# Reading a Mixed-Charge Binding Site Through Nanobody Substitutions

The target is the zinc finger CGNR domain-containing protein from Actinomycetes, possibly shown here as a single domain. The binder is a nanobody. Its problem is one of mixed chemistry: the target site sets acidic and basic side chains among nonpolar ones, so the binder has to pair charges and bury greasy surface within the same small area. Nothing here is measured: the structures are models, and each gain or loss in binding reflects how well a structure-prediction model rates that variant's interface.

Target sequence: MTWPATERYFPTAVPGGLGLVQDILNTAPSCGVPGADLLEDVAAAQDWVSVALPTWAERTGRTAVRLTLTEEDLPKLRQLREQLRRALLSRCGTASGETARFTSCALQVSLHGDAALTTEPEGEGWRWLTSAVLCEALLAQTTGEWRRLKICRNERCATAFYDRSRNNSGVWHSTRGCGNAANLRASRRRRRAGAESEPTPGGQA

Starting nanobody: QVQLVESGGGLVQAEGSLRLSCLVSGDISRFIYMGWYRQAPGKQREFVARIFSKGETDYADSVRGRFTISKDNSKKTLYLQMGSLQPEDTAVYYCRLFSRDTYWGQGTQVTVSS

This is the structural model for those sequences.
């Protein structure tokens, strides 16, 4: 199985459960490709979960879950996707952040006889999926992986990627593609604006 | 540009067999999976079967064991071998290619008479 939304754009994905968070982020169109939003209609969203959730089960050792989505779920899932995207952009300093509150999330927690703890998302439709996605983000935070999931700084791309750089310093999902395009646009803006007003590096005046 | 053209539909009696074909034309650098979907009159389009680029297959429960999806990369053709057909399999069958973009064929009618 594979992460169907993410693999549309690149073959590398975060292993384990954080891949589900990456995959819902990548249901959005990338690189300005119209009509590629997997959350646009219920048939596309249903098809996406029919691959993404078995992938999630395989990568996390969870029991496979069959989730049925309705048209009423889609605005809620698109809202979740946007809230996550904005949070990741805020963490990287490219947008202002606001607290997003998720009052409809629920997890069942089980303490097993071998002292193992497990969680299961609760609810139906968008509530279940929101709970699953946020659970995985929270677990990834405890292992330090959450900070490496980022949104490509090229606004025309906006793909969610996992930063594997040593210093957690990556800002493009592809430096060759997205980094070069964004740098060229910035250079053109500076030439049109007359960049004489910018301070010099190291200047303290 | 990618185009998908289905063929092989028609009228068949219950318990009969058909083989659908989907010819892929155009430039495809990478795809995730190809598949078959169907839409009966008055119903929503539903998943039937898919084959991932690496060969892994997945089937709807209603067709598992009766239908077989396959591909021939040299002919750029996707197949659906349908066996033990029942009247409830009557639908327009659509070929789909899922990649960065999603492509659909125009569909081929399958009618199973009782």
């Amino acid at each position: 199985m594979t992460w169907p939304a993410t693999e549309r754009y690149f073959p590398t994905a975060v292993p384990g459960g954080l891949g589900l968070v990456q995959d819902i982020l990548n249901t959005a169109p990338s690189c300005g490709v119209p009509g590629a939003d997997l959350l646009e209609d219920v048939a596309a969203a249903q098809d996406w979960v029919s691959v993404a959730l078995p992938t999630w089960a395989e990568r996390t050792g969870r029991t496979a879950v069959r989730l049925t989505l309705t048209e009423e779920d889609l605005p809620k899932l698109r809202q979740l996707r946007e809230q996550l995207r904005r949070a990741l952009l805020s963490r990287c300093g490219t947008a202002s952040g606001e607290t997003a509150r998720f009052t409809s999330c629920a997890l069942q927690v089980s303490l097993h006889g071998d002292a193992a703890l497990t969680t299961e998302p609760e609810g139906e439709g968008w509530r279940w999926l929101t709970s699953a996605v946020l659970c995985e983000a929270l677990l990834a935070q405890t292992t330090g992986e959450w900070r490496r999931l980022k949104i490509c700084r090229n606004e025309r791309c906006a793909t969610a990627f996992y930063d594997r750089s040593r210093n957690n310093s990556g800002v493009w999902h592809s430096t060759r593609g997205c980094g070069n395009a964004a740098n060229l646009r910035a250079s053109r803006r500076r030439r049109r604006a007359g960049a004489e007003s910018e301070p010099t590096p190291g200047g303290q005046a | 540009q990618v185009q998908l053209v289905e063929s092989g539909g028609g009228l068949v009696q219950a318990e009969g067999s058909l083989r659908l074909s989907c010819l892929v034309s155009g430039d495809i650098s990478r795809f995730i999976y190809m598949g078959w979907y169907r839409q009966a009159p008055g119903k929503q389009r539903e998943f039937v079967a898919r084959i991932f680029s690496k060969g892994e297959t997945d089937y709807a429960d209603s067709v598992r064991g009766r239908f077989t999806i396959s591909k021939d990369n040299s002919k750029k053709t996707l197949y659906l071998q349908m066996g033990s057909l029942q009247p409830e399999d009557t639908a327009v069958y659509y070929c789909r290619l899922f990649s960065r973009d999603t492509y659909w064929g125009q569909g081929t009618q399958v009618t199973v008479s009782s």

In the starting model, the binder's Arg50 and Arg96 form salt bridges with target Asp47, and binder Asp61 pairs with target Arg66. Binder Phe52 covers target Met1, Thr2 and Val51, while binder Phe98 rests on target Pro4, Arg8 and Leu38. Each candidate below is compared with the reference, meaning the best design so far. Before reading each outcome, try to predict it.

## R50K + R100Y

Arg50, in CDR2, makes a salt bridge with target Asp47, hydrogen-bonds to Ser50 and packs against Val51. Arg100, in CDR3, lies against target Tyr9. The first substitution keeps a positive charge; the second replaces one with a neutral aromatic ring.

All told, the R50K + R100Y variant is predicted to bind the target much more weakly. The model finds no reliable placement for either new side chain. Loss of the charge at position 100 may contribute, but the pair cannot be separated. The reference is unchanged.

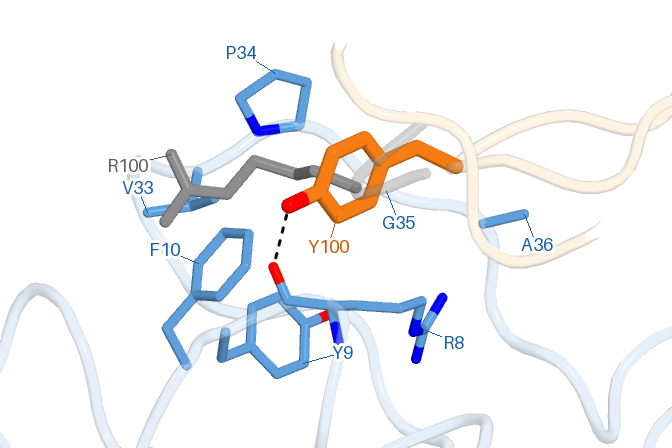
Close-up of R100Y, with the old side chain in gray, the new one in orange and target residues including Arg8, Tyr9 and Val33 in blue. Each close-up shows one of several predicted models, with close polar atoms joined by dashes; only those that persist from model to model count as bonds in the text.

## R30Q + F98W

Arg30, in CDR1, hydrogen-bonds to the backbone of target Glu7. Phe98, in CDR3, packs on target Pro4, Arg8 and Leu38. Gln is polar but uncharged, and Trp is a larger aromatic than Phe.

What the R30Q + F98W variant does to binding, relative to the reference, is reduce it sharply, by the model's estimate. Neither new residue has a dependable predicted position. Trp may simply be too large for the space Phe98 fills, though R30Q could equally be at fault. Neither substitution is kept.

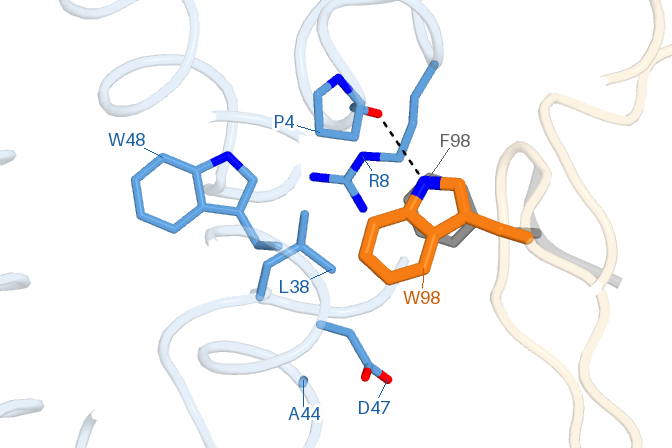
Close-up of F98W, with target residues including Pro4, Arg8 and Leu38.

## Y33L + S99H

Tyr33, in CDR1, hydrogen-bonds to target Asp47. Ser99, in CDR3, only grazes target Arg8. Leu is nonpolar and has no ring; His is much bulkier than Ser.

Relative to the reference, Y33L + S99H is predicted to bind much worse. The model is unsure where the altered residues sit, so there are no new contacts to interpret. Leu gives up both the ring and the hydroxyl of Tyr33, a plausible cost, but S99H is a confounder. The reference stays as it was.

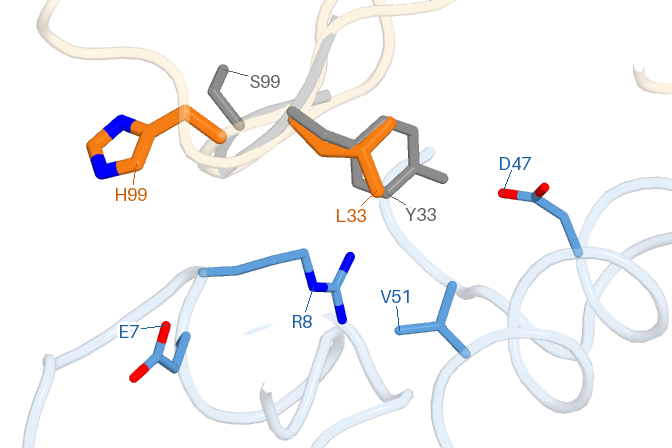
Close-up of Y33L and S99H, laid onto the earlier design's pose, with target residues Glu7, Arg8, Asp47 and Val51.

## S99N

This candidate changes position 99 alone. Ser99 still has only its slight contact with target Arg8, and Asn is a somewhat larger polar residue.

All told, the S99N variant is predicted to bind the target much more weakly. The modelled pose is again unreliable. Ser99 had so little contact to lose that the interface does not explain the size of the drop. Ser99 remains in the reference.

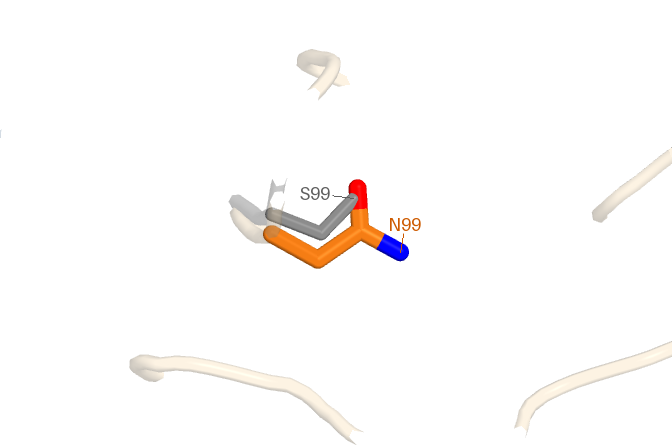
Close-up of S99N, with no target residue close enough to be drawn.

## R96N + F98W

Arg96, in CDR3, forms a salt bridge with target Asp47. Phe98 packs on target Pro4, Arg8 and Leu38, as before. Asn is polar but neutral, and F98W now appears with a different partner.

What the R96N + F98W variant does to binding, relative to the reference, is reduce it by a large margin, according to the model. No trustworthy pose emerges. Asn cannot form the salt bridge with Asp47, which probably hurts, although F98W may share the blame. Both positions keep their earlier residues.

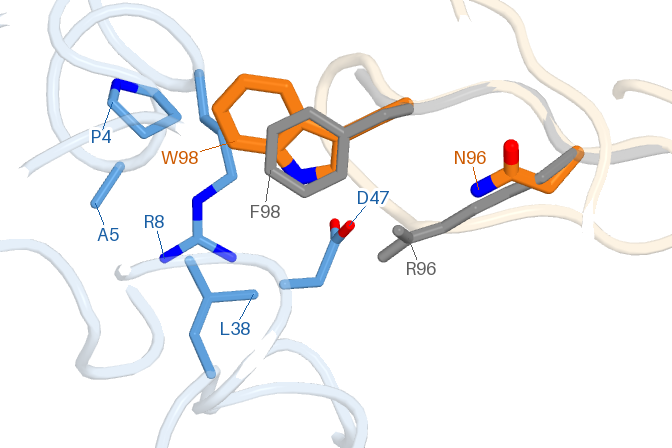
Close-up of R96N and F98W, laid onto the earlier design's pose, with target residues including Pro4, Arg8, Leu38 and Asp47.

## F98Y

Here position 98 changes alone. Phe98 packs on target Pro4, Arg8 and Leu38; Tyr keeps the ring and adds a hydroxyl.

Relative to the reference, F98Y is predicted to bind better. Tyr98 packs on target Pro4 and Arg8 and hydrogen-bonds to the backbone of Pro4, while its contact with Leu38 is no longer seen. Elsewhere, binder Glu56 now lies near target Glu58, an unfavorable pairing of like charges. The likely reason for the net gain is that the new hydrogen bond outweighs these costs. Tyr98 enters the reference.

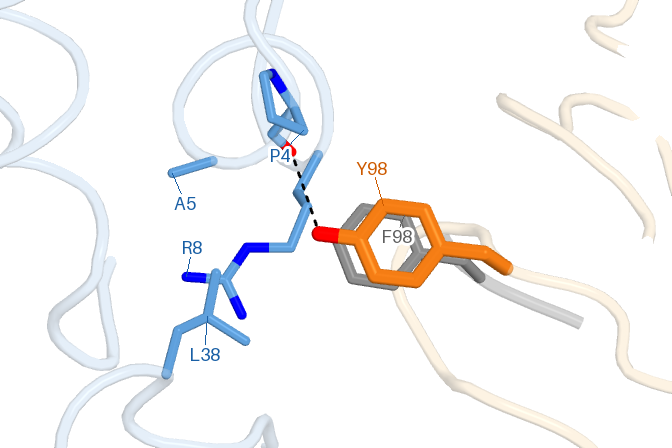
Close-up of F98Y, with target residues Pro4, Ala5, Arg8 and Leu38.

## F52V + Y98M

Phe52, in CDR2, now packs on target Met1 and Val51. Tyr98 makes the Pro4 and Arg8 contacts just described. Val is a smaller nonpolar residue, and Met is nonpolar and flexible, without a ring.

All told, the F52V + Y98M variant is predicted to bind the target much more weakly. The model cannot place the new side chains with confidence. Both substitutions remove an aromatic ring from the interface, which may be the common problem, but their effects are not separated. Phe52 and Tyr98 stay.

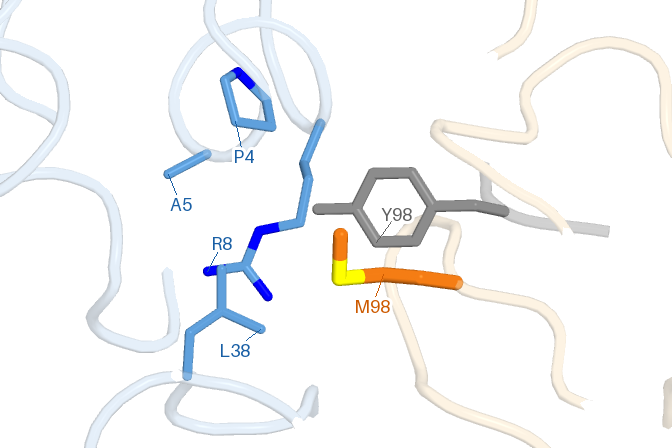
Close-up of Y98M, with target residues Pro4, Ala5, Arg8 and Leu38.

## R30N + Y98F

In the current reference, Arg30 hydrogen-bonds to the backbones of target Glu7 and Arg8. Tyr98 hydrogen-bonds to the backbone of Pro4 and packs on Pro4 and Arg8. Asn is shorter than Arg and uncharged; Phe removes the hydroxyl of Tyr98.

What the R30N + Y98F variant does to binding, relative to the reference, is reduce it greatly, as modelled. Its pose is not dependable. Y98F alone would merely restore the starting design, which trails the reference by a plain rather than a large margin, so losing Arg30 probably adds to the harm. The reference keeps Arg30 and Tyr98.

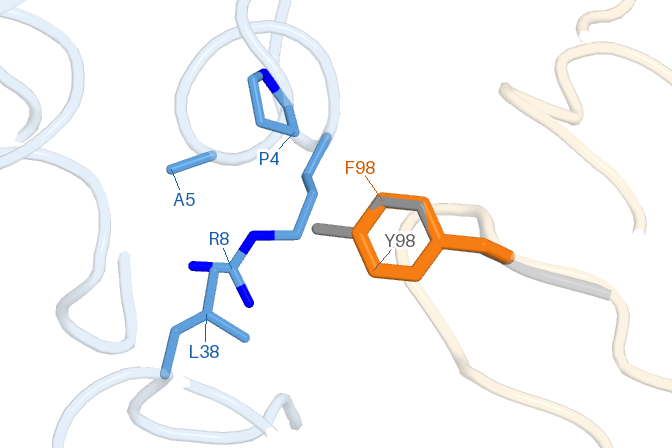
Close-up of Y98F, laid onto the earlier design's pose, with target residues Pro4, Ala5, Arg8 and Leu38.

## F52M + T102L

Phe52 packs on target Met1 and Val51. Thr102, in CDR3, has no steady contact with the target. Met is nonpolar and more flexible than Phe; Leu makes position 102 fully nonpolar.

Relative to the reference, F52M + T102L is predicted to bind much worse. The interface is not confidently modelled. The old contacts offer no clear explanation, since Met is also nonpolar and Thr102 had no steady contact to lose. Neither substitution is carried forward.

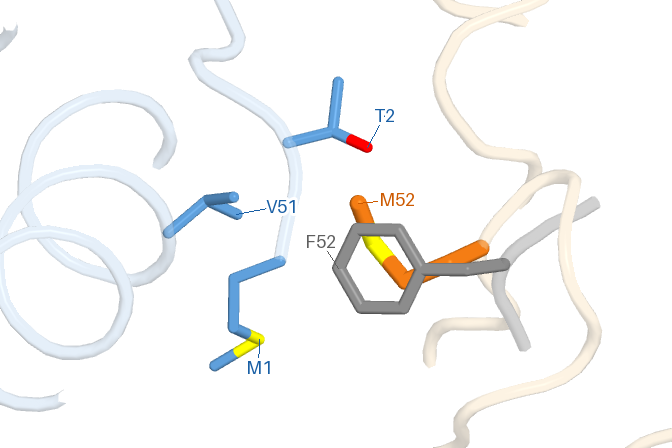
Close-up of F52M, with target residues Met1, Thr2 and Val51.

## I32H + E56V

Ile32, in CDR1, packs on target Glu7 and Arg8. Glu56, in CDR2, packs on target Met1 and hydrogen-bonds to its backbone, but also sits near target Glu58. His is more polar than Ile, while Val removes a negative charge along with its hydrogen-bonding ability.

All told, the I32H + E56V variant is predicted to bind the target much more weakly. Neither replacement settles into a credible pose. Val56 cannot make the side-chain hydrogen bond to Met1, a likely cost even with the like-charge contact relieved, but I32H may matter as much. Ile32 and Glu56 remain.

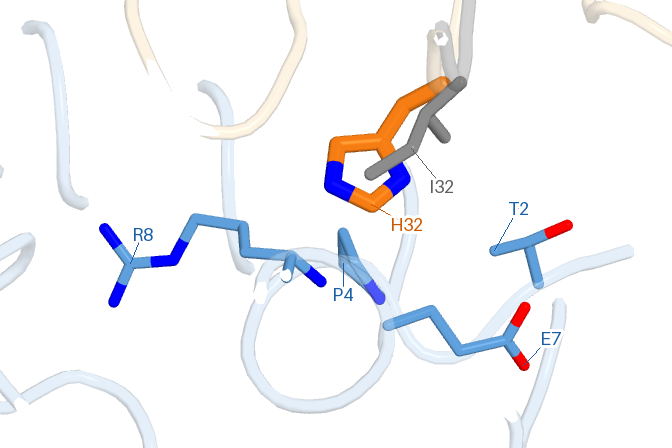
Close-up of I32H, laid onto the earlier design's pose, with target residues Thr2, Pro4, Glu7 and Arg8.

## Y33F

In the current reference, Tyr33 makes only marginal contact with target Asp47 and Val51. Phe keeps the ring and drops the hydroxyl.

What the Y33F variant does to binding, relative to the reference, is reduce it heavily, by prediction. The model loses its confident pose. With so little contact at Tyr33 beforehand, the modelled interactions do not account for so large a fall. Tyr33 stays in place.

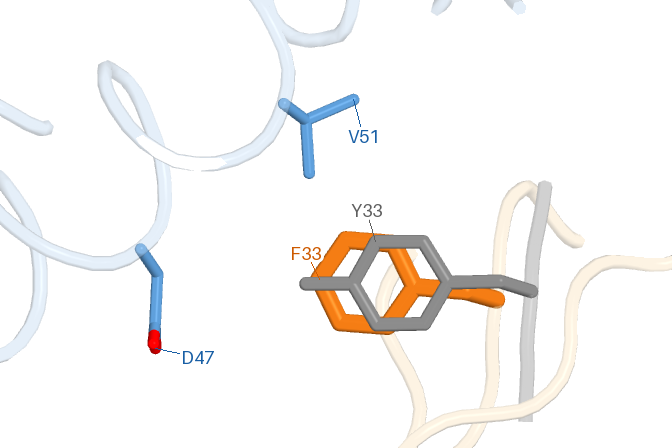
Close-up of Y33F, with target residues Asp47 and Val51.

## I28T

Ile28, in CDR1, has no steady target contact. Thr is more polar and of similar size.

Relative to the reference, I28T is predicted to bind about the same. Thr28 makes no steady contact either, so the likely reason is that this side chain lies outside the working interface. The reference retains Ile28.

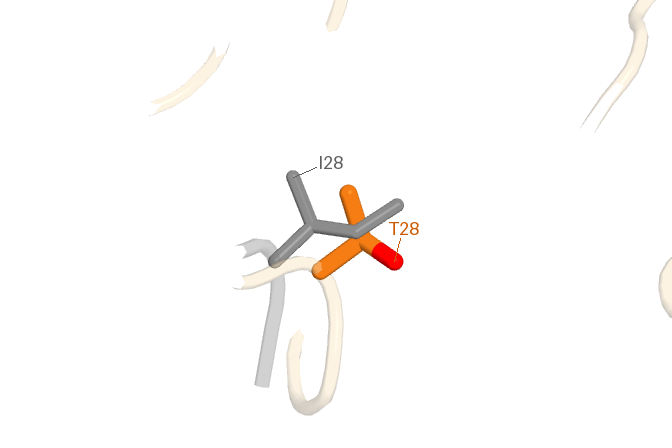
Close-up of I28T, with no target residue close enough to be drawn.

## I32F + Y98K

Ile32 packs on target Glu7 and Arg8. Tyr98 packs on target Pro4 and Arg8 and hydrogen-bonds to the backbone of Pro4. Phe is a larger nonpolar residue than Ile; Lys swaps an aromatic ring for a flexible, positively charged chain.

All told, the I32F + Y98K variant is predicted to bind the target much more weakly. There is no secure placement to examine. Lys98 would bring a positive charge toward target Arg8, a plausible source of repulsion, though I32F is not cleared. The reference is unchanged.

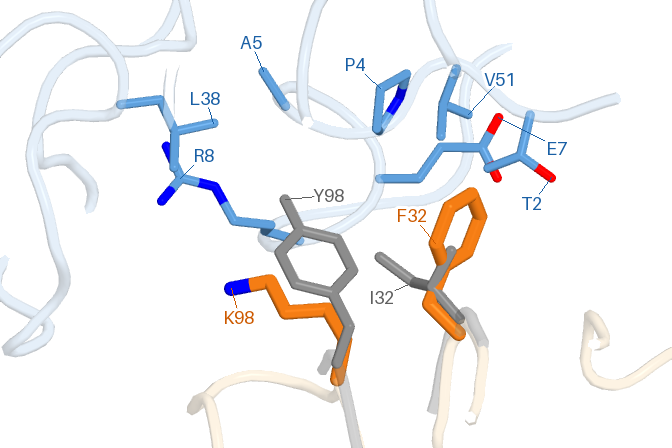
Close-up of I32F and Y98K, laid onto the earlier design's pose, with target residues including Pro4, Glu7, Arg8 and Leu38.

## Y33F + T102L

Tyr33 has its marginal contact with target Asp47 and Val51, and Thr102 still has no steady contact. Both substitutions have appeared before, but not together.

What the Y33F + T102L variant does to binding, relative to the reference, is improve it, according to the model. Phe33 packs on target Asp47 and Val51, and Leu102 packs on Ala36 and Leu38. Tyr98 gains packing on Leu38, and the backbone of Arg100 hydrogen-bonds to Arg8 and to the backbone of Ala36. In exchange, Arg50 loses its hydrogen bond to Ser50, and Tyr98 loses its own to Pro4. Y33F alone fared badly in this same reference, so adding T102L makes the difference here, probably through nonpolar burial. Both substitutions are carried forward.

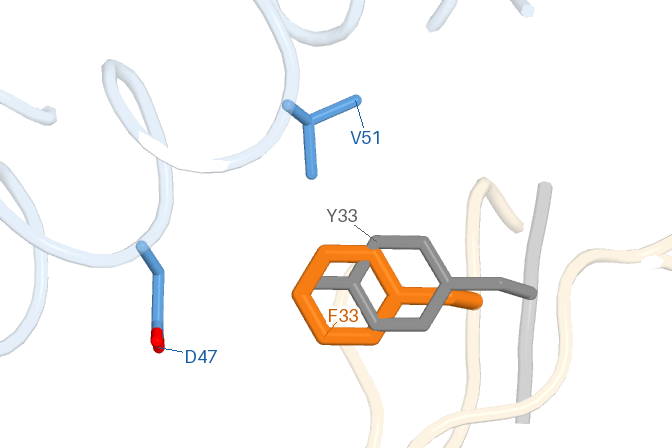
Close-up of Y33F, with target residues Asp47 and Val51.

## R50K + F52G

Arg50 retains its salt bridge with target Asp47 and packs on Val51. Phe52 packs on target Met1, Thr2 and Val51. Lys preserves the positive charge; Gly has essentially no side chain.

Relative to the reference, R50K + F52G is predicted to bind much worse. The model offers no firm pose. Gly52 cannot replace the nonpolar cover that Phe52 provides, a likely cost, but R50K changes at the same time. Arg50 and Phe52 stay.

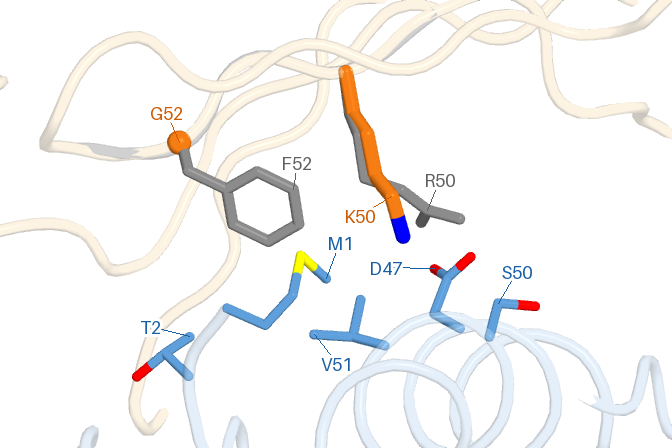
Close-up of R50K and F52G, laid onto the earlier design's pose, with target residues including Met1, Asp47 and Val51.

## F52M + Y98F

Phe52 packs on target Met1, Thr2 and Val51. Tyr98 now packs on target Pro4, Leu38 and Asp47, without its earlier hydrogen bond to Pro4. Met keeps position 52 nonpolar, and Phe returns position 98 to its starting residue.

All told, the F52M + Y98F variant is predicted to bind the target more strongly. Met52 packs on Val51 alone, while Phe98 packs on Pro4, Arg8, Leu38 and Asp47; Tyr37 loses its packing on Asp47. With the hydrogen bond to Pro4 already gone, a fully nonpolar ring may suit position 98 better, but the gain belongs to the pair. Both substitutions enter the reference.

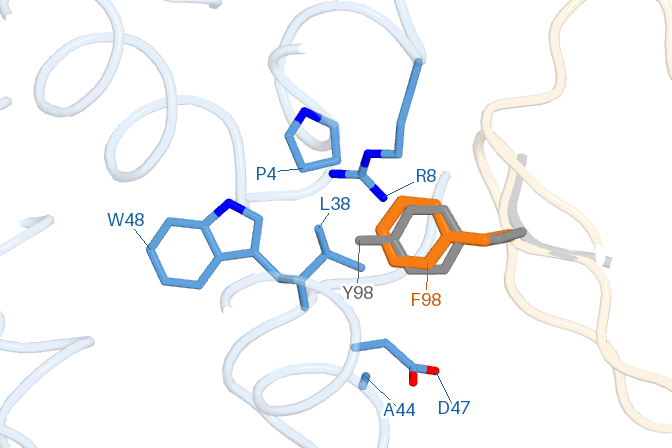
Close-up of Y98F, with target residues including Pro4, Arg8, Leu38 and Asp47.

## The overall best design

The last reference is the overall best, and it is predicted to bind far better than the starting nanobody. It differs from the start by Y33F, F52M and T102L; position 98 went from Phe to Tyr and back.

Final nanobody: QVQLVESGGGLVQAEGSLRLSCLVSGDISRFIFMGWYRQAPGKQREFVARIMSKGETDYADSVRGRFTISKDNSKKTLYLQMGSLQPEDTAVYYCRLFSRDLYWGQGTQVTVSS

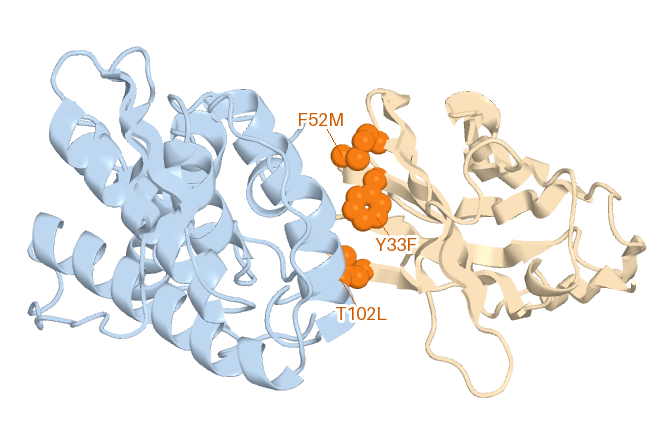
The whole final complex, with the target in pale blue, the binder in pale orange and the side chains that differ from the start as orange spheres.

## What this target wants from a binder

The predictions favor a nonpolar core with charged contacts around it. Position 98 wants an aromatic ring that reaches target Pro4 and Arg8. Phe and Tyr both serve, depending on their surroundings, whereas Trp, Met and Lys appear only in failed pairs. Leu102 against target Leu38 and Ala44, with Phe33 on Asp47 and Val51, is favored as a combination; Y33F without T102L does poorly. Position 52 favors a nonpolar side chain, but context matters: Met fails in one pairing and succeeds in another, while Val and Gly appear only in failures.

Among the charged positions, the models favor Arg96 paired with target Asp47 and Asp61 paired with target Arg66. Arg100, which contacts target Arg8, Tyr9, Val33 and Ala36, is also worth keeping. So are Arg30, Arg50 and Ile32, though every substitution tried there came with a partner, so the evidence is indirect.

The predictions warn against changing Ser99, where Asn alone is costly for reasons the contacts do not reveal. General chemistry also counsels against adding like-charge contacts, such as the one between binder Arg64 and target Arg66 in the final model, although no candidate isolates that effect. Position 28 tolerates Ile or Thr and offers little leverage. The broadest lesson is that a substitution's value depends on its neighbors, so one that fails alone may merit another look once the surrounding interface has changed.